The DUF2948 domain-containing protein from Pelagibacter posed a problem of mixed chemistry: its strands displayed nonpolar side chains among lysines and carboxylates, so a partner had to cover greasy surface without stranding charges away from water.

Target sequence: MENRFLSKIISRDIEGLNLISACCHNAKVKIKNIKYLKNNHILLILLKRPKNEKNAKNQYIESICKFEFIDGVKSKNINQKDKELLINLVTIDIYKKEKNFEISLIFSDNAYITLTTEVIEATLEDKIND

The starting design, a 71-residue minibinder, met this surface with three helices and a long acidic loop.

Starting sequence: QKTFKDIREEFLRDLRRNGSGNDGEDWERDDDDDSDLSDMMKAILKSIKKWKATYKKRLKMLRKLRRRRKK

The predicted pose of the binder on its target:
Amino acid sequence: MENRFLSKIISRDIEGLNLISACCHNAKVKIKNIKYLKNNHILLILLKRPKNEKNAKNQYIESICKFEFIDGVKSKNINQKDKELLINLVTIDIYKKEKNFEISLIFSDNAYITLTTEVIEATLEDKIND
Amino acid sequence: QKTFKDIREEFLRDLRRNGSGNDGEDWERDDDDDSDLSDMMKAILKSIKKWKATYKKRLKMLRKLRRRRKK
Repeated sequence: MENRFLSKIISRDIEGLNLISACCHNAKVKIKNIKYLKNNHILLILLKRPKNEKNAKNQYIESICKFEFIDGVKSKNINQKDKELLINLVTIDIYKKEKNFEISLIFSDNAYITLTTEVIEATLEDKIND
Repeated sequence: QKTFKDIREEFLRDLRRNGSGNDGEDWERDDDDDSDLSDMMKAILKSIKKWKATYKKRLKMLRKLRRRRKK
């Protein structure tokens, strides 16, 4: 019997998003791997997140973080044209505004990406290699 | 160098000063070619593009559920 495991976290509320944020702490992201599909209202991030296991020091796993129902994406202090630039994701914070949410992807060096949405719909899915 | 807490507090300070993250640059320019992306990213992009029409249906369903109070 072949055992293949795909770890997947689905978040529809603030608590679930905080779990995704904890998994992605210190994840490495290349600019080219941040894709805003404006017509689909989806932001995709391919990231290399650290494994949070006792024997996994300096080990990373590739994961896709997907945010749905996104109405706008803005960035600050990020050169979007530098496709090979590697940045470190520190945390994913969420702020409730009057009618919507702002999801902030906070990177090192005072850089961030802000998503606007009416709902929280996010997933983190790991690529598991044999 | 900077801790997780330090970086988050800098962001919160900026947010308080600016009122929101809305003062940034739009993330777009959809003219990038997908050929240099990993196979995982390519597969996900292809899957999402197949289901393009379902976004409007899914949003409508979510808005309908939010209007109705569930017991």

All structures were predicted, and every verdict on binding was computed from their interfaces rather than measured. Each mutant of the binder was built on the current lead, initially the starting design, and compared with it.

The first mutant combined I48V and L62H. In helix 2, I48 had touched target L37, N40, I42 and L44; in helix 3, L62 had rested on target F69. With both mutations, predicted binding held steady, and neither was kept. Valine retained target L37 and I42, while histidine added target V119, E121 and a hydrogen bond to the I120 backbone, without net benefit.

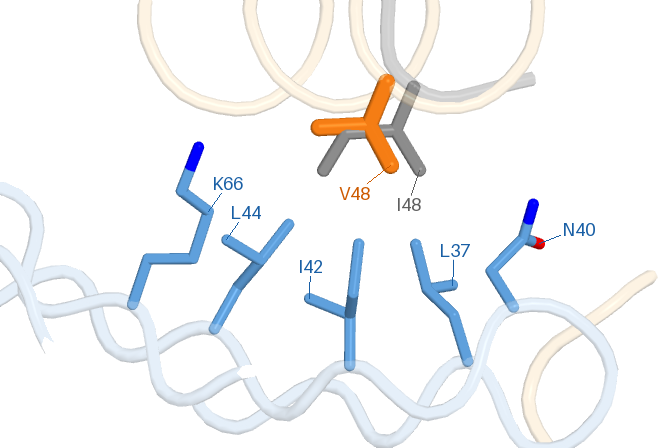
I48V beside target L37, N40, I42 and L44, with the old side chain gray, the new one orange and target residues blue. These views use one predicted model apiece and draw its polar contacts as dashes; the description keeps to bonds found in a majority of the models.

F11N, N22H and D26I came next. F11, in helix 1, had packed against target I106 and Y112; in the loop, N22 had grazed target K74 and D26 had formed a salt bridge with it. The computed effect on complex formation was negligible, and the lead stood. New hydrogen bonds, from N11 to the target F107 backbone and from the H22 backbone to target K74, may have offset the lost ring and ion pair.

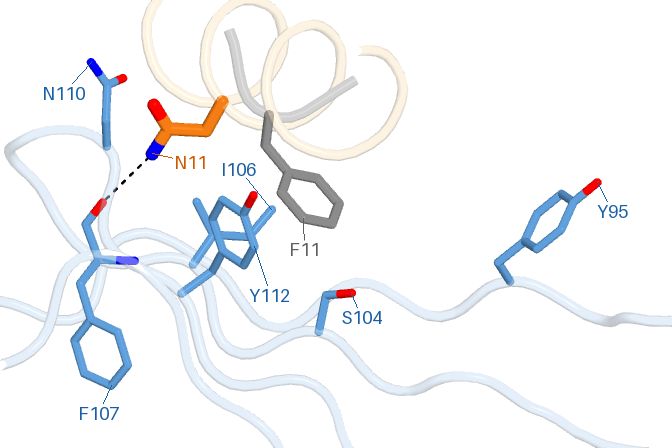
F11N near target I106, F107 and Y112.

I48V was then made alone, shortening the side chain facing target L37, I42 and L44. The predicted interaction was essentially unaffected, leaving the lead in place. No reliable pose emerged to explain why.

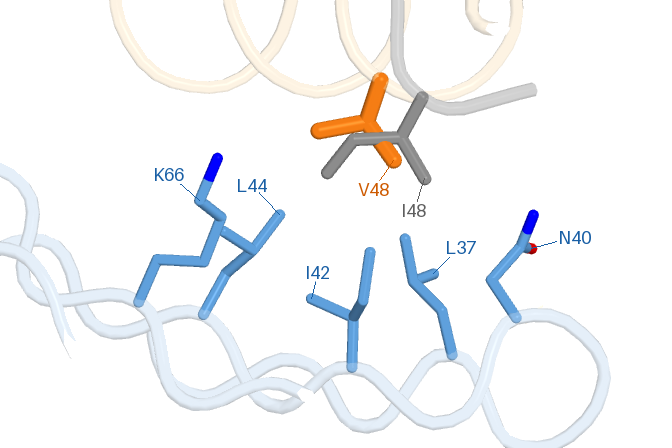
I48V opposite target L37, I42 and L44.

Another mutant joined I7A, G24A and W27L. I7, in helix 1, had lacked a steady partner, and loop residue G24 had brushed target K74 and S75. W27 had nestled among target I31, I34, V73, S75, I78, Q80 and I113. This binder underperformed the current lead in predicted binding and was dropped. Its placement was uncertain; losing the large indole was a plausible cause, though not isolated here.

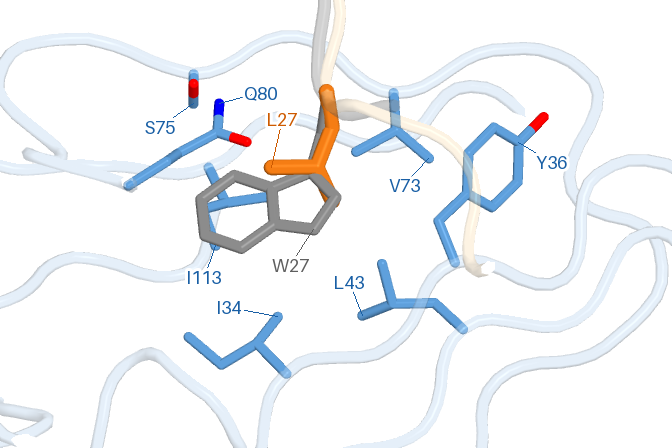
W27L among target I34, V73, S75, Q80 and I113.

G24A and I48V returned alongside I44A and K70H. I44, a helical turn from I48, had lain against target L44 and I64, whereas K70, in helix 3, had no regular contact. Carrying these mutations, the binder was expected to attach more firmly, and it became the current lead. A24 packed against target K74, A44 kept target I64, and V48 touched target I42 and L44 while its backbone hydrogen-bonded to N40. H70 remained free. Smaller side chains may have seated helix 2 better, but no single mutation could be credited.

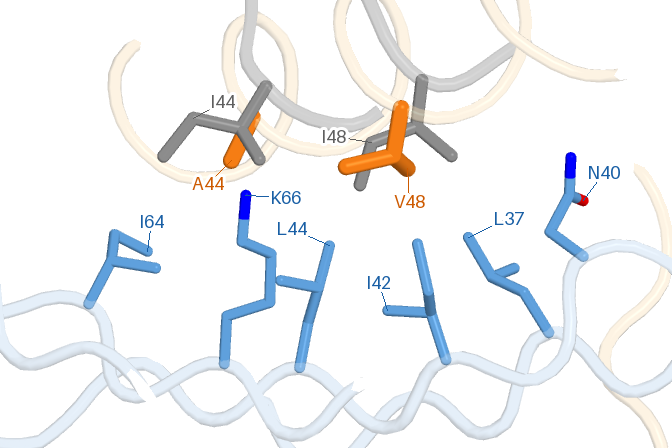
I48V and I44A facing target N40, I42, L44 and I64.

L15W enlarged a helix 1 residue that had no lasting contact in this lead. With it, modelled binding improved, and the tryptophan was carried forward. Its ring lay against target Y112 and T114, probably spanning a gap that leucine could not.

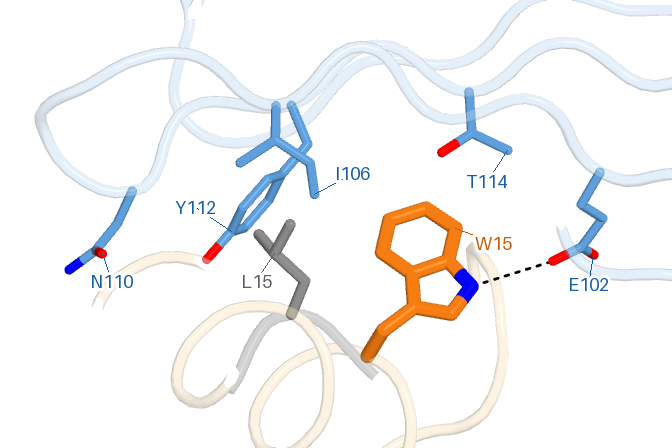
L15W near target I106, Y112 and T114.

Earlier in that helix, F4V replaced a ring resting on target V90 and T91. The predicted consequence for complex formation was a gain, and this mutant took the lead. Valine kept both partners, while binder F11 and L12 picked up target Y95. A compact residue perhaps let the helix settle more comfortably along the strands.

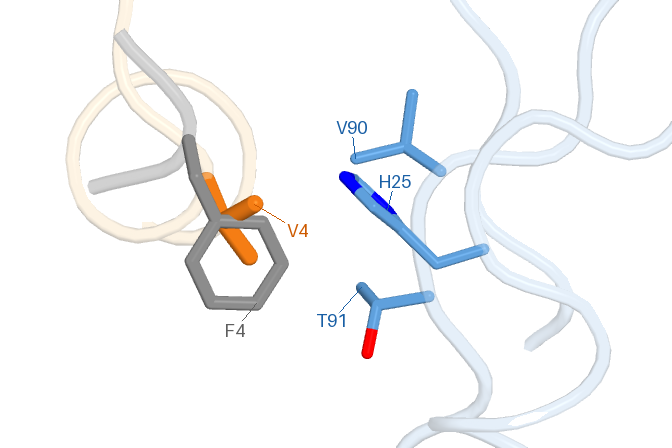
F4V beside target H25, V90 and T91.

E25Y, L62M and R66A were tried together. Loop residue E25 had paired its backbone with that of target S75, L62 had covered target F69 and V119, and R66 had skimmed target K99, E118 and V119. The computed interaction suffered, so the set was discarded. M62 added target R12, but Y25 and A66 made no steady contact. Lost backbone pairing may have loosened the loop, although the three effects were not separated.

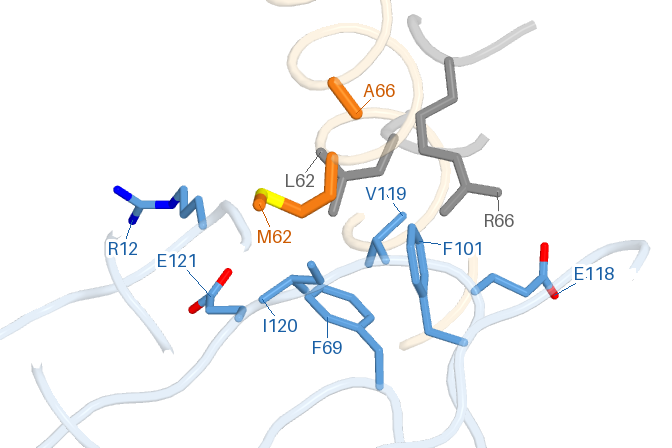
L62M and R66A near target R12, F69, E118 and V119.

K2Q removed a charge near the amino terminus, where lysine had found no stable partner. The mutant matched the current lead in predicted binding and was not retained. Glutamine was equally unengaged, as would suit a position facing solvent.

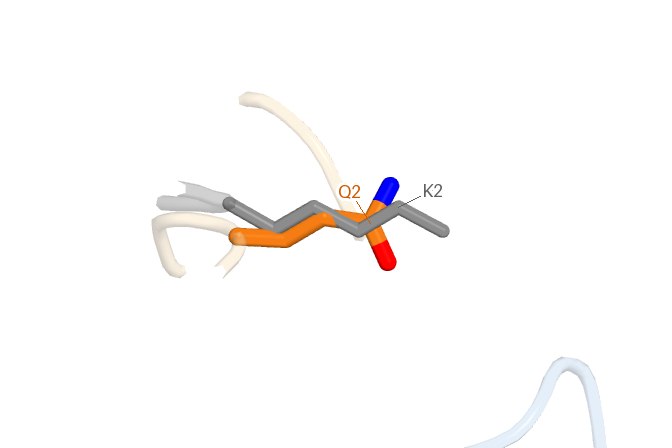
K2Q, with no target residue near enough to draw.

E25P and W27L altered two loop residues whose backbones had hydrogen-bonded to target S75 and V73, respectively. Carrying both, the binder was expected to hold less firmly, and the lead stood. Both backbone pairings vanished, and L27 touched only target Y36, V73 and I113. Proline lacks an amide hydrogen and leucine fills less space than tryptophan, so either could have contributed.

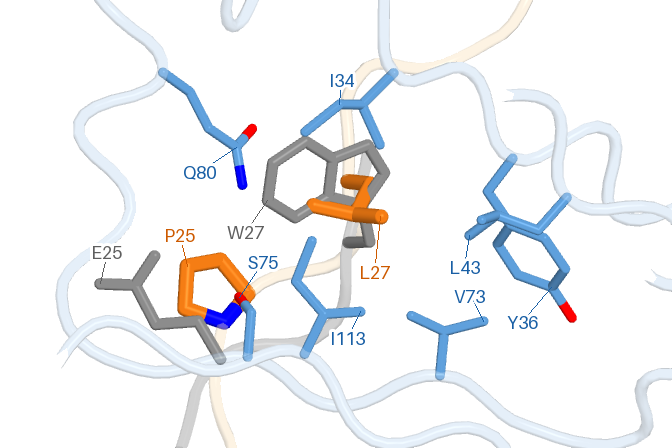
W27L and E25P with target Y36, V73, S75 and I113.

The next mutant combined V48I with Y55L, R58N and R63Y in helix 3. V48 had touched target L37, I42 and L44, and Y55 had grazed target N40 and F69. R58 had leaned on target F69 and paired with E68 and E121, while R63 had paired with target E118. With these mutations, predicted binding weakened sharply, and they were rejected. I48 stayed packed, but all three new helix 3 residues were disengaged, and binder L62 lost its packing too. The arginine salt bridges had probably helped hold this helix against the acidic patch.

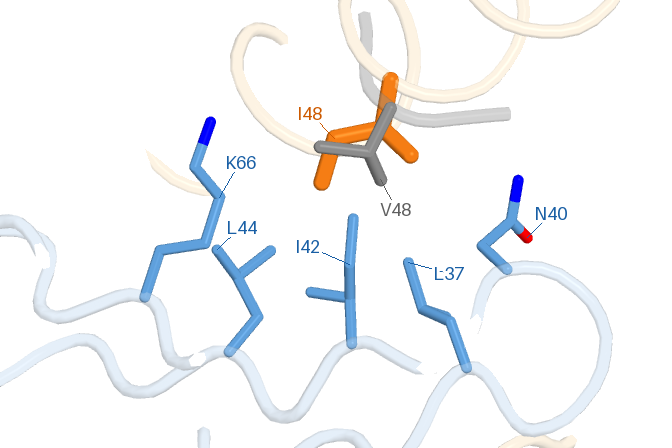
V48I beside target L37, N40, I42 and L44.

V4I added one carbon to the side chain on target V90 and T91. It made no appreciable difference to computed complex formation, and valine stayed. Isoleucine also reached target H25, but binder F11 and L12 lost target Y95, possibly an even exchange.

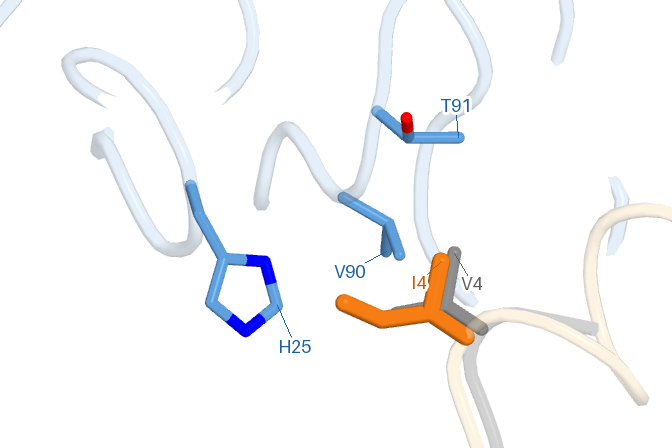
V4I next to target H25, V90 and T91.

S20A and R29A in the loop accompanied M40F in helix 2. S20 had been unengaged, R29 had brushed target Y36, and M40 had lain against target L46, E62, S63, I64 and K127. The predicted interaction benefited, and all three entered the lead. A20 met target K76, A29 met target K38, and F40 kept methionine's partners. A rigid ring may have covered that patch better, or removing arginine may have eased repulsion from the target's lysines.

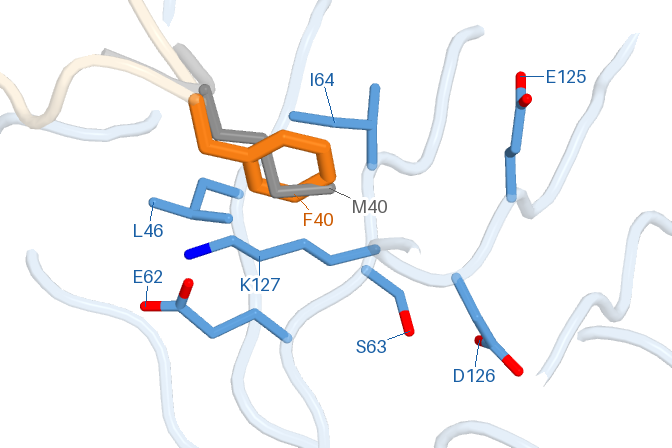
M40F against target L46, E62, S63, I64 and K127.

L62H and L65G changed two helix 3 leucines, the first resting on target F69 and V119, the second without a steady partner. This binder roughly equalled the current lead in modelled binding and was set aside. H62 additionally touched target E121, and G65 made no contact. Glycine's tendency to destabilize helices could have masked a small benefit.

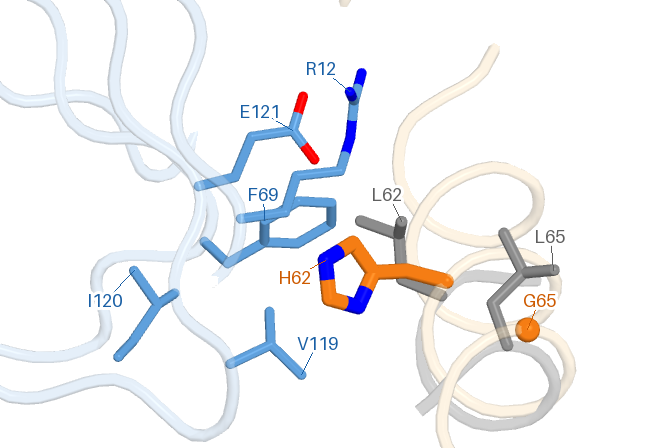
L62H and L65G near target R12, F69, V119 and E121.

W27L was now made alone. Besides filling the pocket around target I31, I34, V73 and I78, tryptophan had hydrogen-bonded to the I34 and V73 backbones. Carrying leucine, the binder was predicted to attach far less firmly, so tryptophan remained. L27 still touched target I34, Q80 and I113, but its backbone paired with target Y36 instead. The smaller side chain apparently could neither fill the pocket nor keep the loop in register.

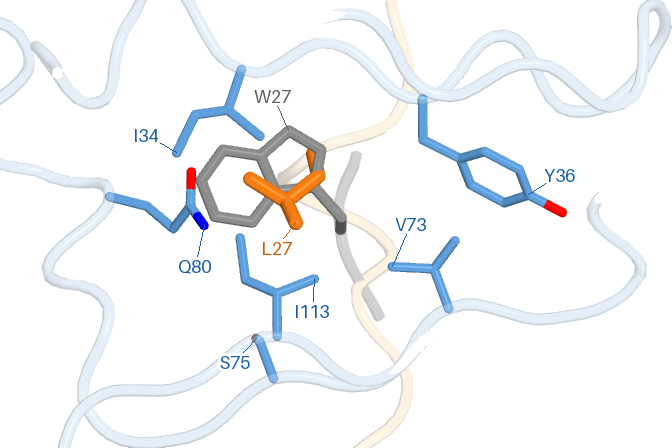
W27L with target I34, Y36, V73, Q80 and I113, the old binder overlaid on the new pose.

R67K exchanged cations at a helix 3 position without a regular partner. With it, computed binding was unchanged, as was the lead. Lysine preserved the charge and likewise made no steady contact.

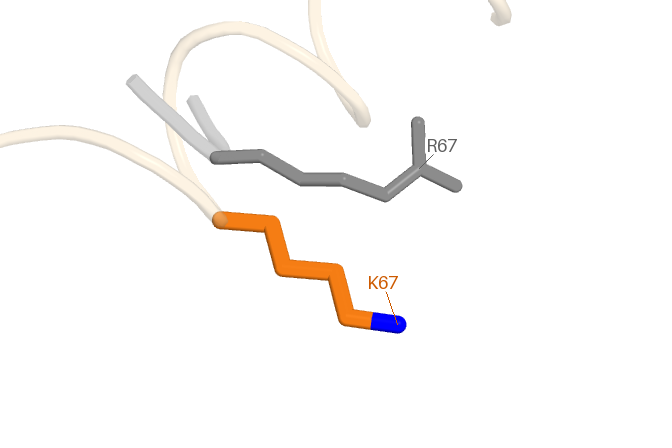
R67K, with no target residue within drawing range.

L62H was then paired with R66V. L62 had packed against target F69 and V119, and R66 had hydrogen-bonded to the target E118 backbone. The result for predicted complex formation was a gain, and both were adopted. H62 kept leucine's partners and hydrogen-bonded to target E121, while binder H62, L65 and V66 gathered around target R12. Since earlier mutants containing L62H had been neutral, removing a positive charge near target R12 may have mattered, perhaps in concert with the histidine.

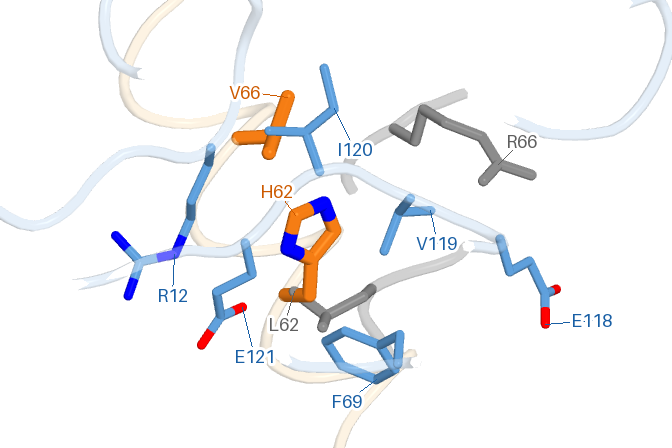
L62H and R66V among target R12, F69, V119 and E121.

E10A and D26E followed. E10, in helix 1, had skimmed target N110 and Y112, and D26 had formed a salt bridge with target K74. The modelled interaction was little affected, and neither was kept. A10 still grazed target Y112; E26 lost the bridge but preserved its backbone hydrogen bond to target Q80. As with the mutant containing D26I, the ion pair appeared dispensable.

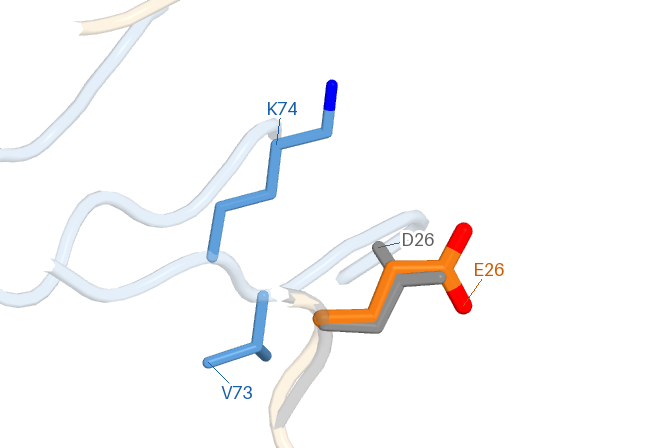
D26E beside target V73 and K74.

R67K was repeated in the current lead, where R67 still lacked a partner. The mutant again matched its parent in predicted binding and was not adopted. Lysine stayed clear of the target, which presumably explained the indifference.

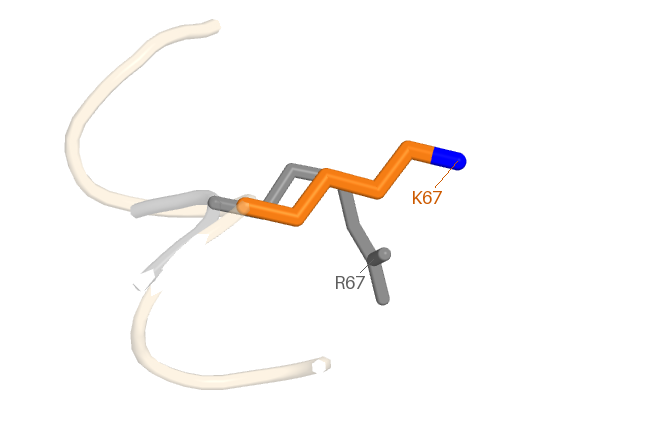
R67K, with no target residue close enough to appear.

The best design overall was the lead established by L62H and R66V, which also carried F4V, L15W, S20A, G24A, R29A, M40F, I44A, I48V and K70H. Its interface was modelled with confidence, and its predicted binding was far better than that of the start.

Final sequence: QKTVKDIREEFLRDWRRNGAGNDAEDWEADDDDDSDLSDFMKAALKSVKKWKATYKKRLKMHRKLVRRRHK

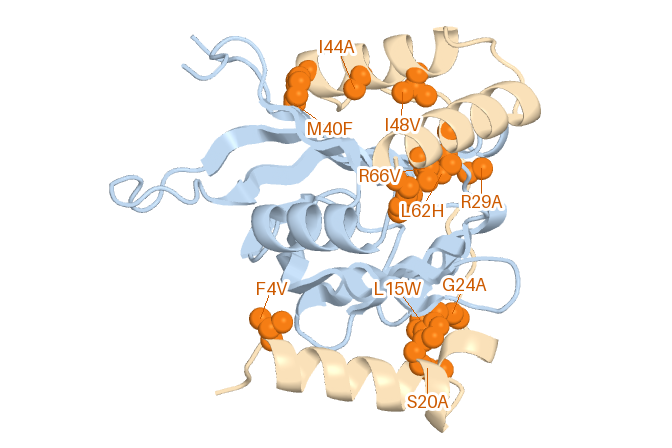
The final complex, with the target pale blue, the binder pale orange and side chains that differ from the start as orange spheres.

The predictions favored, most clearly, a tryptophan at binder position 27, in a loop whose backbone paired with target V73 and S75. On helix 1 they favored a compact branched residue at 4 and a large aromatic at 15, against target Y112 and T114. On helix 2, the preferred design laid a nonpolar face of F40, M41, A44, L45 and V48 across target L37, I42, L44, L46 and I64. On helix 3, it kept R58 and R63 opposite target E68 and E118, with histidine at 62 and valine at 66 beside target R12. Leucine at 27 was the plainest thing to avoid, followed by combinations that broke the backbone pairing at 25 or removed the arginines at 58 and 63. Mild changes at the unengaged positions 2 and 67 brought no predicted advantage.